Student: The target is the gamma subunit of sarcosine oxidase from Alphaproteobacteria. Its site mixes acidic side chains with an arginine and exposed hydrophobic groups. How does a binder cover such a surface when burying charge costs energy?

The target sequence is: MHDLAALTPLGAAAPRTDRVGAISVTEVTDRAIASVSTRNGKAKPFATAAKALFGIDLPAPGQSAAGPVWTLIWTGPDQWFAEAPFATHEDIAAIAKDALGDTASVTEQTDGWVRFDIEGPTAVDMMERLCPLPARRMKTGAASRSIIEHMGSLVICRAEGRHFSVIAPRSFAGSMHHALMASARSIA

The starting minibinder is: GVEELLSRVLEAIRENPELRRLIAEAVEVRIKAILTEDGTVIVRVRITDENGKPSYKIFEIDLDD

Co-folded model of the target and the binder:
Amino acid sequence: MHDLAALTPLGAAAPRTDRVGAISVTEVTDRAIASVSTRNGKAKPFATAAKALFGIDLPAPGQSAAGPVWTLIWTGPDQWFAEAPFATHEDIAAIAKDALGDTASVTEQTDGWVRFDIEGPTAVDMMERLCPLPARRMKTGAASRSIIEHMGSLVICRAEGRHFSVIAPRSFAGSMHHALMASARSIA
Amino acid sequence: GVEELLSRVLEAIRENPELRRLIAEAVEVRIKAILTEDGTVIVRVRITDENGKPSYKIFEIDLDD
């Protein structure tokens, strides 16, 4: 039977923020996301259209780039997430498809993911306990797949040592939150 | 397929009394659904009231049910 879920990945009416010592863990729910990928043989026109649409260059493998409105995150060969505020870009996949045309495949990703932002002077210590990524050497913009408690994750360094995002499938929200909180407590 | 997914989405909406009531009173309703790799469908329903104000309801459909 299909019960109406709450609005957030954690099952609540509003996103939550938790503080443990000097670390905050924030459920981020105000972003729209589309996946964009280059169609075969269209790399040059795709790059041109993407620059015109997003106003920033496509990030290289393992990187993300943020502009005033758009953030682009490399997610695999010839594939990026495009991210923007939900309030202004609710129709993000249609917006991107209109601009990118036949150069790209575009799929809607909003609501398919959970995102937690980890912030604080010891955020890097928390990340080192959670996954094998070399968090202390990650520079702003670094974006890499990893595994946290057997959950496939995308980890983004938003600010060196101090701010990381963890993105995972929406259905993992409860388990991911539990793992993050356990790690935060272990360093408090 | 797509038609089976749509049927499941509409059924889930009809089985929700509060959502049915909100939709019956709305001036506009938009529905977006995403199929995740684990077989869950996430549905966002945008309901615009008589004053033009949107509100959103999100729910899950487990296709393995």

Tutor: Generally, by replacing lost water with suitable partners. Both the structures and the effects of mutations discussed here are computed, not measured.

Student: What does Y56R do, on the binder's third strand?

Tutor: Predicted affinity falls. Tyr56 rests against the target's Phe86 and Glu90 and hydrogen-bonds to the latter. Arginine could pair with an acid, but this variant cannot be placed reliably, so the ring probably matters.

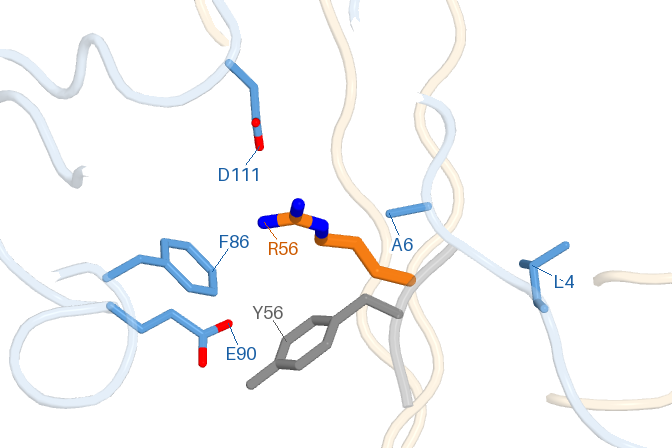
Y56R near target Phe86 and Glu90, with the old side chain gray, the new one orange and target residues blue. Each close-up shows one of several predicted models, with close polar atoms joined by dashes; the text goes by what most predictions agree on, which may be fewer bonds.

Student: And R46H with K57L, on the second and third strands?

Tutor: Predicted binding is weaker. Arg46 forms a salt bridge with target Glu90, and Lys57 lies against target Leu4. Histidine, short and mostly neutral, probably cannot keep that bridge, though the new contacts are uncertain and either mutation could be responsible.

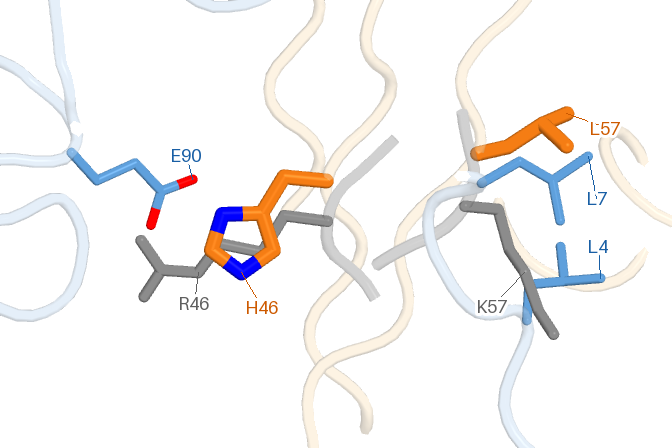
R46H and K57L near target Leu4, Leu7 and Glu90.

Student: What about R46V, with I58V and I61E on the third strand?

Tutor: Computed binding goes down, and no dependable complex emerges. Both isoleucines only graze the target, so I suspect the loss of Arg46's charge, without being able to isolate it.

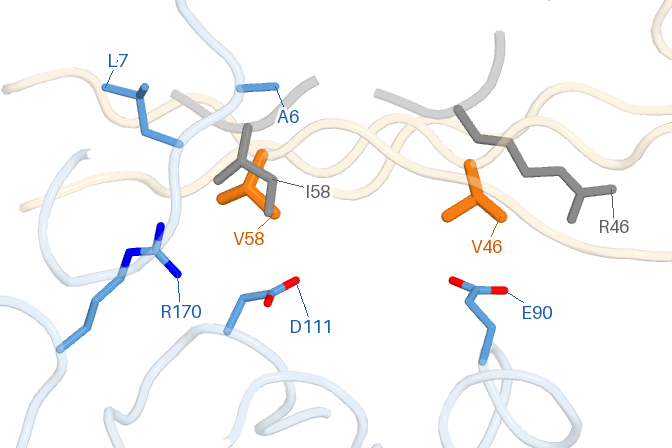
I58V and R46V near target Ala6, Glu90 and Asp111.

Student: Suppose A12I in the first helix joins R30F and K32A on the first strand?

Tutor: That variant is predicted to bind worse. Ala12 has no steady contact, but Arg30 pairs with target Asp91, while Lys32 pairs with target Glu108 and hydrogen-bonds to Glu90's backbone. Removing both charges may explain why its placement becomes uncertain.

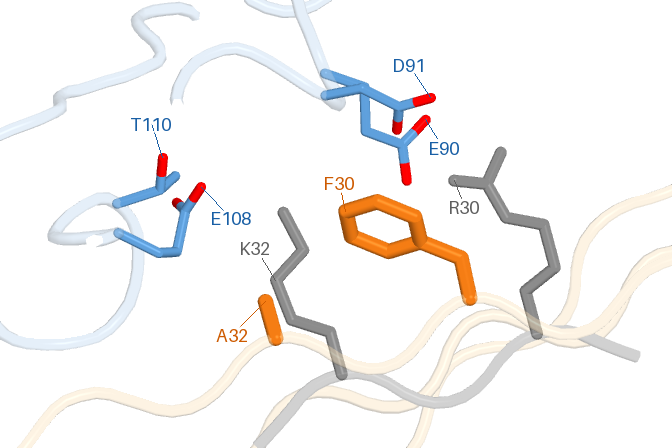
K32A and R30F near target Glu90, Asp91 and Glu108.

Student: How does I34V, on the first strand, fare with Y56R?

Tutor: Predicted affinity falls, with no clear binding geometry. Valine trims a side chain that leans on target Glu108, but Y56R alone already lowers predicted binding, so this says little about I34V.

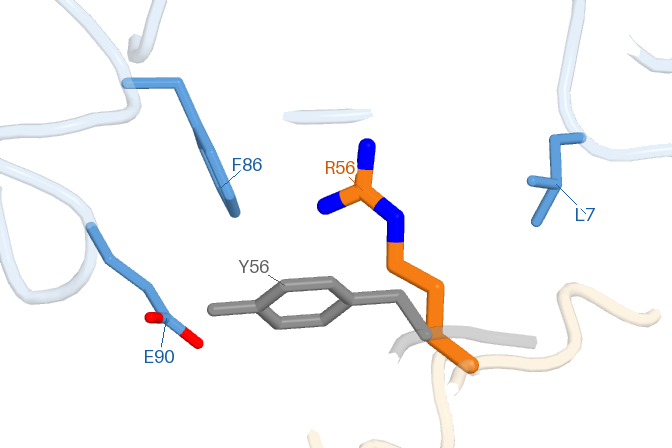
Y56R near target Phe86 and Glu90, with the variant overlaid on the earlier design's pose.

Student: What about R44K, on the second strand?

Tutor: It is predicted to bind more weakly. Arg44 lies against target Phe86 and forms a salt bridge with Asp111. Lysine keeps the charge yet gives no reliable complex, suggesting that arginine's reach or flat guanidinium group matters.

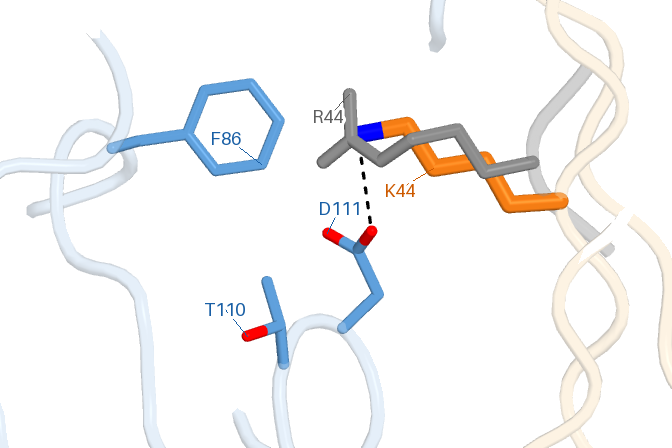
R44K near target Phe86, Thr110 and Asp111.

Student: And I34L and I58V with the third-strand mutation E60T?

Tutor: Predicted binding is about unchanged, so the start remains the best design so far. Val58 gains packing against target Leu7, but Leu34 loosens the contact with target Glu108, and binder Asp38 loses its hydrogen bond to target Ser171. Position 60 only brushes the target either way. Gains and losses may cancel.

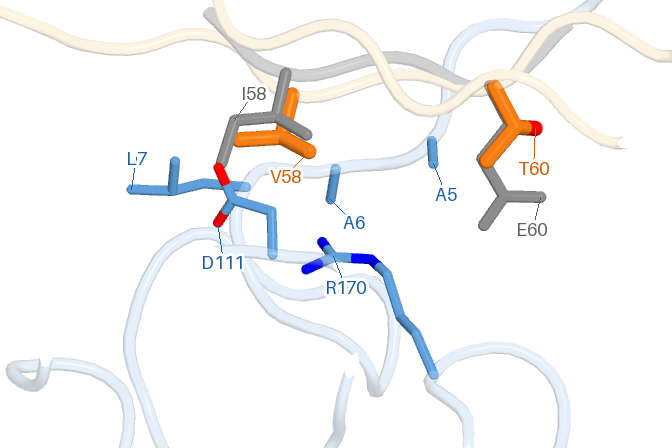
I58V and E60T near target Ala5, Leu7 and Arg170.

Student: What does R44H do?

Tutor: Computed binding goes down, leaving the binder's position unresolved. Histidine is flat but probably lacks the length and charge to serve target Phe86 and Asp111 together.

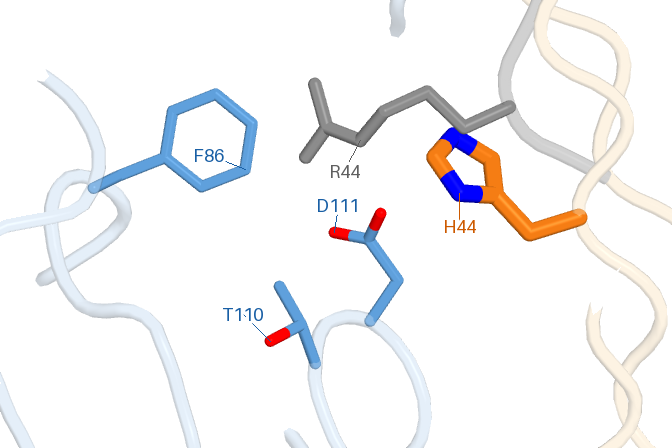
R44H near target Phe86, Thr110 and Asp111.

Student: And I42V, on the second strand?

Tutor: Predicted affinity rises, making this the best design so far. Valine still touches target Arg170, and contacts appear elsewhere: binder Ile34 with target Gly112, binder Glu37 with target Trp113, and a salt bridge from binder Glu60 to Arg170. Shedding a methyl group may let the sheet settle closer.

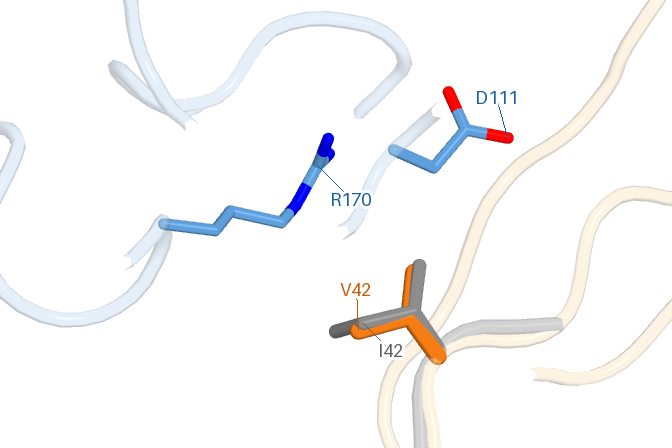
I42V near target Asp111 and Arg170.

Student: With Val42 carried forward, what about T40I, on the second strand, plus Y56R?

Tutor: The pair is predicted to bind worse and has no trustworthy placement. Thr40 makes no steady contact, so losing the tyrosine against target Phe86 and Glu90 is the likelier cause.

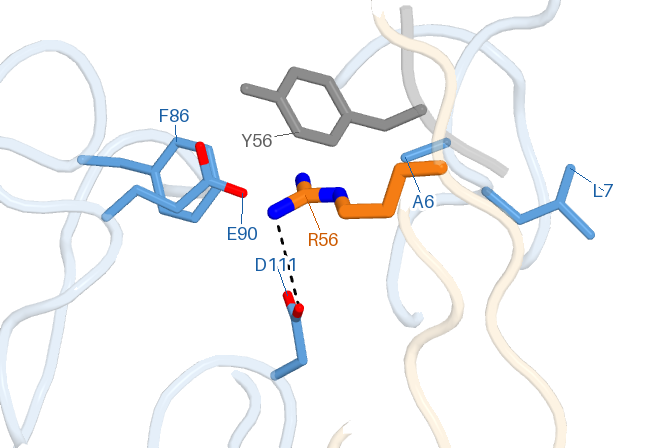
Y56R near target Phe86, Glu90 and Asp111.

Student: How about I13R in the first helix, N16V in the following loop, and E60L?

Tutor: Predicted binding is weaker. Asn16 contacts target Leu4, which Ile13 only skims, and leucine cannot keep Glu60's bridge to target Arg170. Without a reliable new structure, these effects cannot be separated.

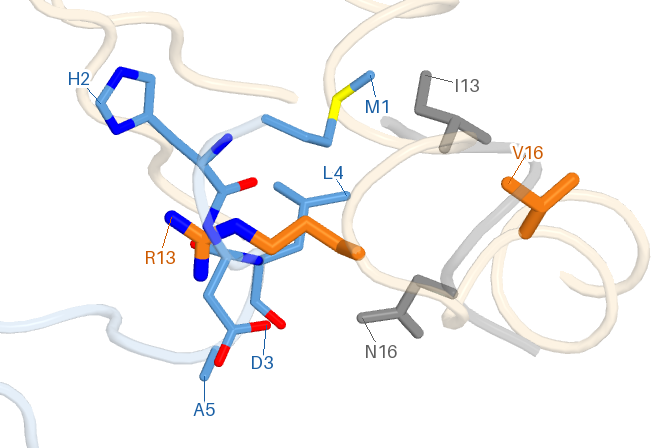
N16V and I13R near target Leu4, with the variant overlaid on the earlier design's pose.

Student: What happens with T36M, on the first strand, plus Y56R?

Tutor: Predicted affinity falls. Thr36 sits against target Gly112, but where methionine would lie is unclear here. Y56R could account for the drop by itself.

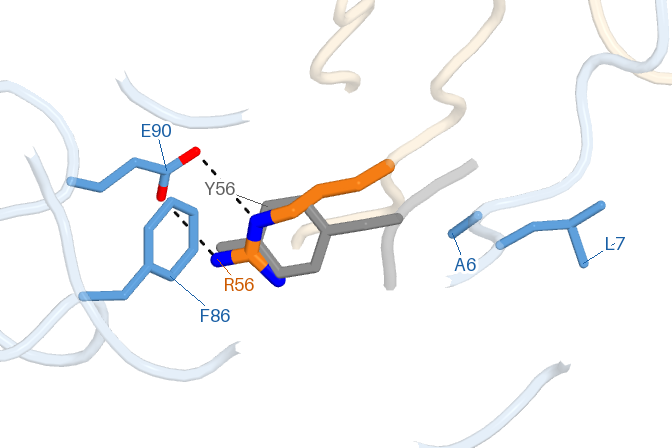
Y56R near target Ala6, Phe86 and Glu90.

Student: And K32V and V42I, with F59Y on the third strand?

Tutor: This variant is predicted to bind more weakly, with no settled arrangement. It removes Lys32's bridge to target Glu108, reverses I42V, and adds a hydroxyl to the ring touching target Leu4. Any of these could contribute.

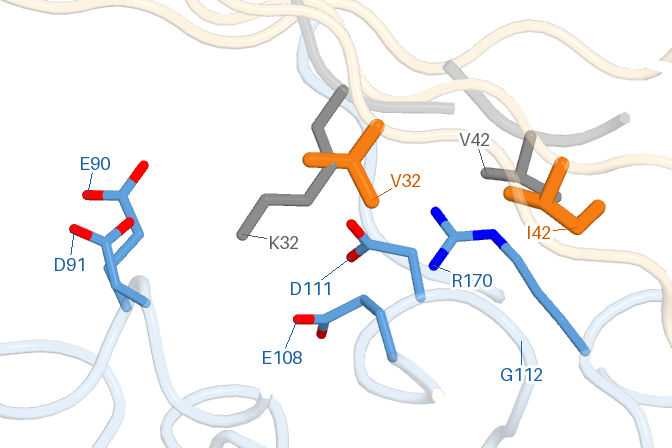
V42I and K32V near target Glu90, Glu108 and Arg170.

Student: What about A12F, with P54K and I61Y on the third strand?

Tutor: Computed binding goes up, and all three join the best design so far. Ala12, which by now rests on target Leu4, becomes a phenylalanine that hardly reaches it. Lys54 brushes target Glu90, and position 61 still has no steady contact. Binder Arg30 gains a bridge to Glu90, while binder Glu37 and Phe59 lose their packing on target Trp113 and Leu4. These contacts don't clearly explain the gain, though replacing proline frees a backbone NH, which may suit the strand.

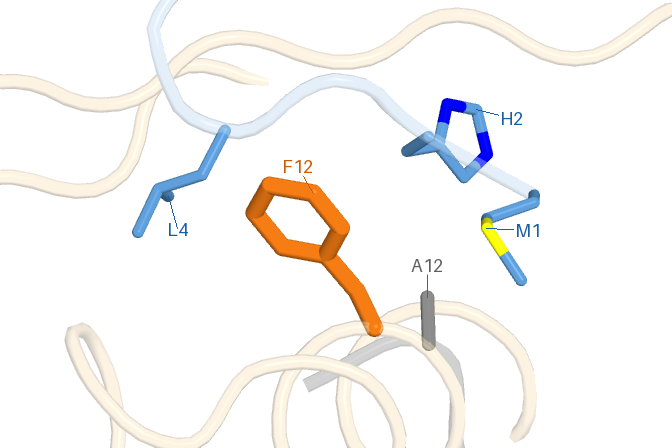
A12F near target Met1, His2 and Leu4.

Student: From there, what do I34V and T36M do together?

Tutor: Predicted binding is far stronger, and both are kept. Threonine touched only target Gly112, whereas Met36 also reaches Trp113 and Pro169, a good setting for a flexible hydrophobic chain. Val34 keeps target Glu108 and Gly112 and trades Asp111 for Gln109. The binder shifts, bringing its Val42 and Arg44 against target Asp111 and its Lys53 against target His2, while giving up the Ser171 hydrogen bond and Leu7 packing. Neither mutation is isolated, but each appeared earlier beside Y56R, which may have masked a benefit.

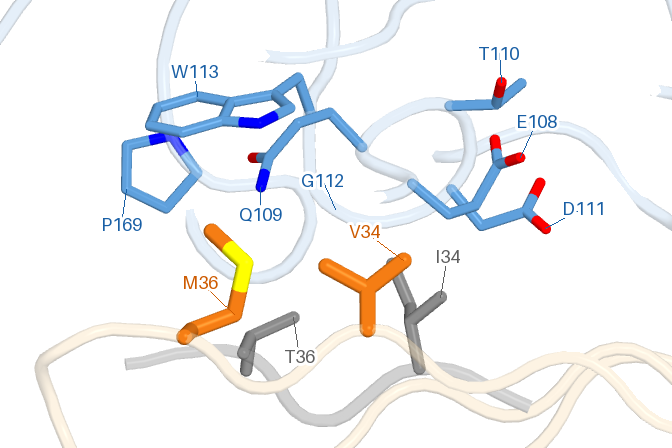
I34V and T36M near target Glu108, Gly112, Trp113 and Pro169.

Student: And R44M with Y56F?

Tutor: Predicted affinity falls sharply, and the binder sits differently. Met44 touches target Thr88 instead of Phe86 and Asp111. Phe56 moves to target Asp91, Ala94 and Ile95, abandoning tyrosine's hydrogen bonds to Glu90 and the Leu4 backbone. The lost charge, hydroxyl or both probably help set the alignment.

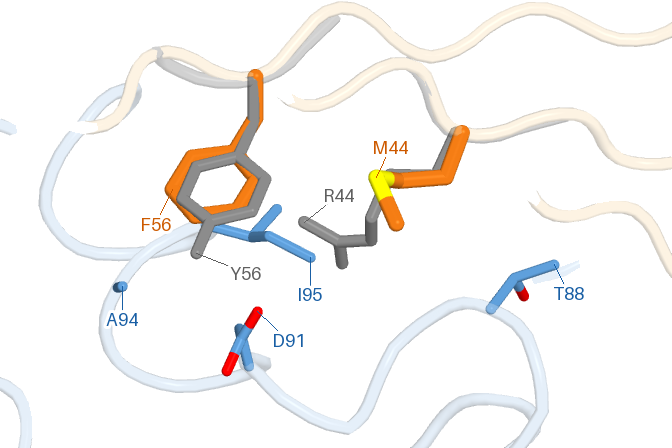
Y56F and R44M near target Thr88, Asp91, Ala94 and Ile95, with the old binder overlaid on the new pose.

Student: Which design is best overall?

Tutor: The one carrying A12F, I34V, T36M, I42V, P54K and I61Y. It is predicted to bind far more tightly than the start, with a confidently modelled interface.

Its sequence is: GVEELLSRVLEFIRENPELRRLIAEAVEVRIKAVLMEDGTVVVRVRITDENGKKSYKIFEYDLDD

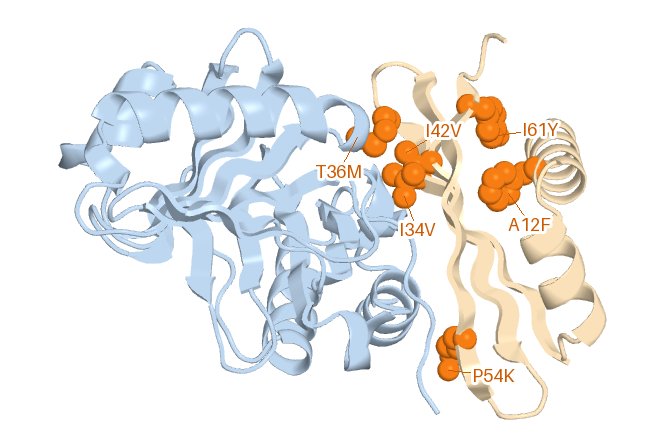
The final complex, with the target pale blue, the binder pale orange and side chains that differ from the start as orange spheres.

Student: So what does this target want from a binder?

Tutor: The predictions favor a sheet with basic side chains facing the target's acids: Arg30 to Asp91, Lys32 to Asp91 and Glu108, Arg44 to Asp111, and Arg46 to Glu90. They favor binder Tyr56, with its ring on target Phe86 and a hydrogen bond to Glu90, while the backbones of binder Lys54 and Tyr56 pair with target Leu4. They also favor compact valines at 34 and 42, alongside a methionine at 36 reaching target Trp113 and Pro169. They disfavor arginine at 56, replacing Arg44 even with lysine, and combinations that strip away the other salt bridges.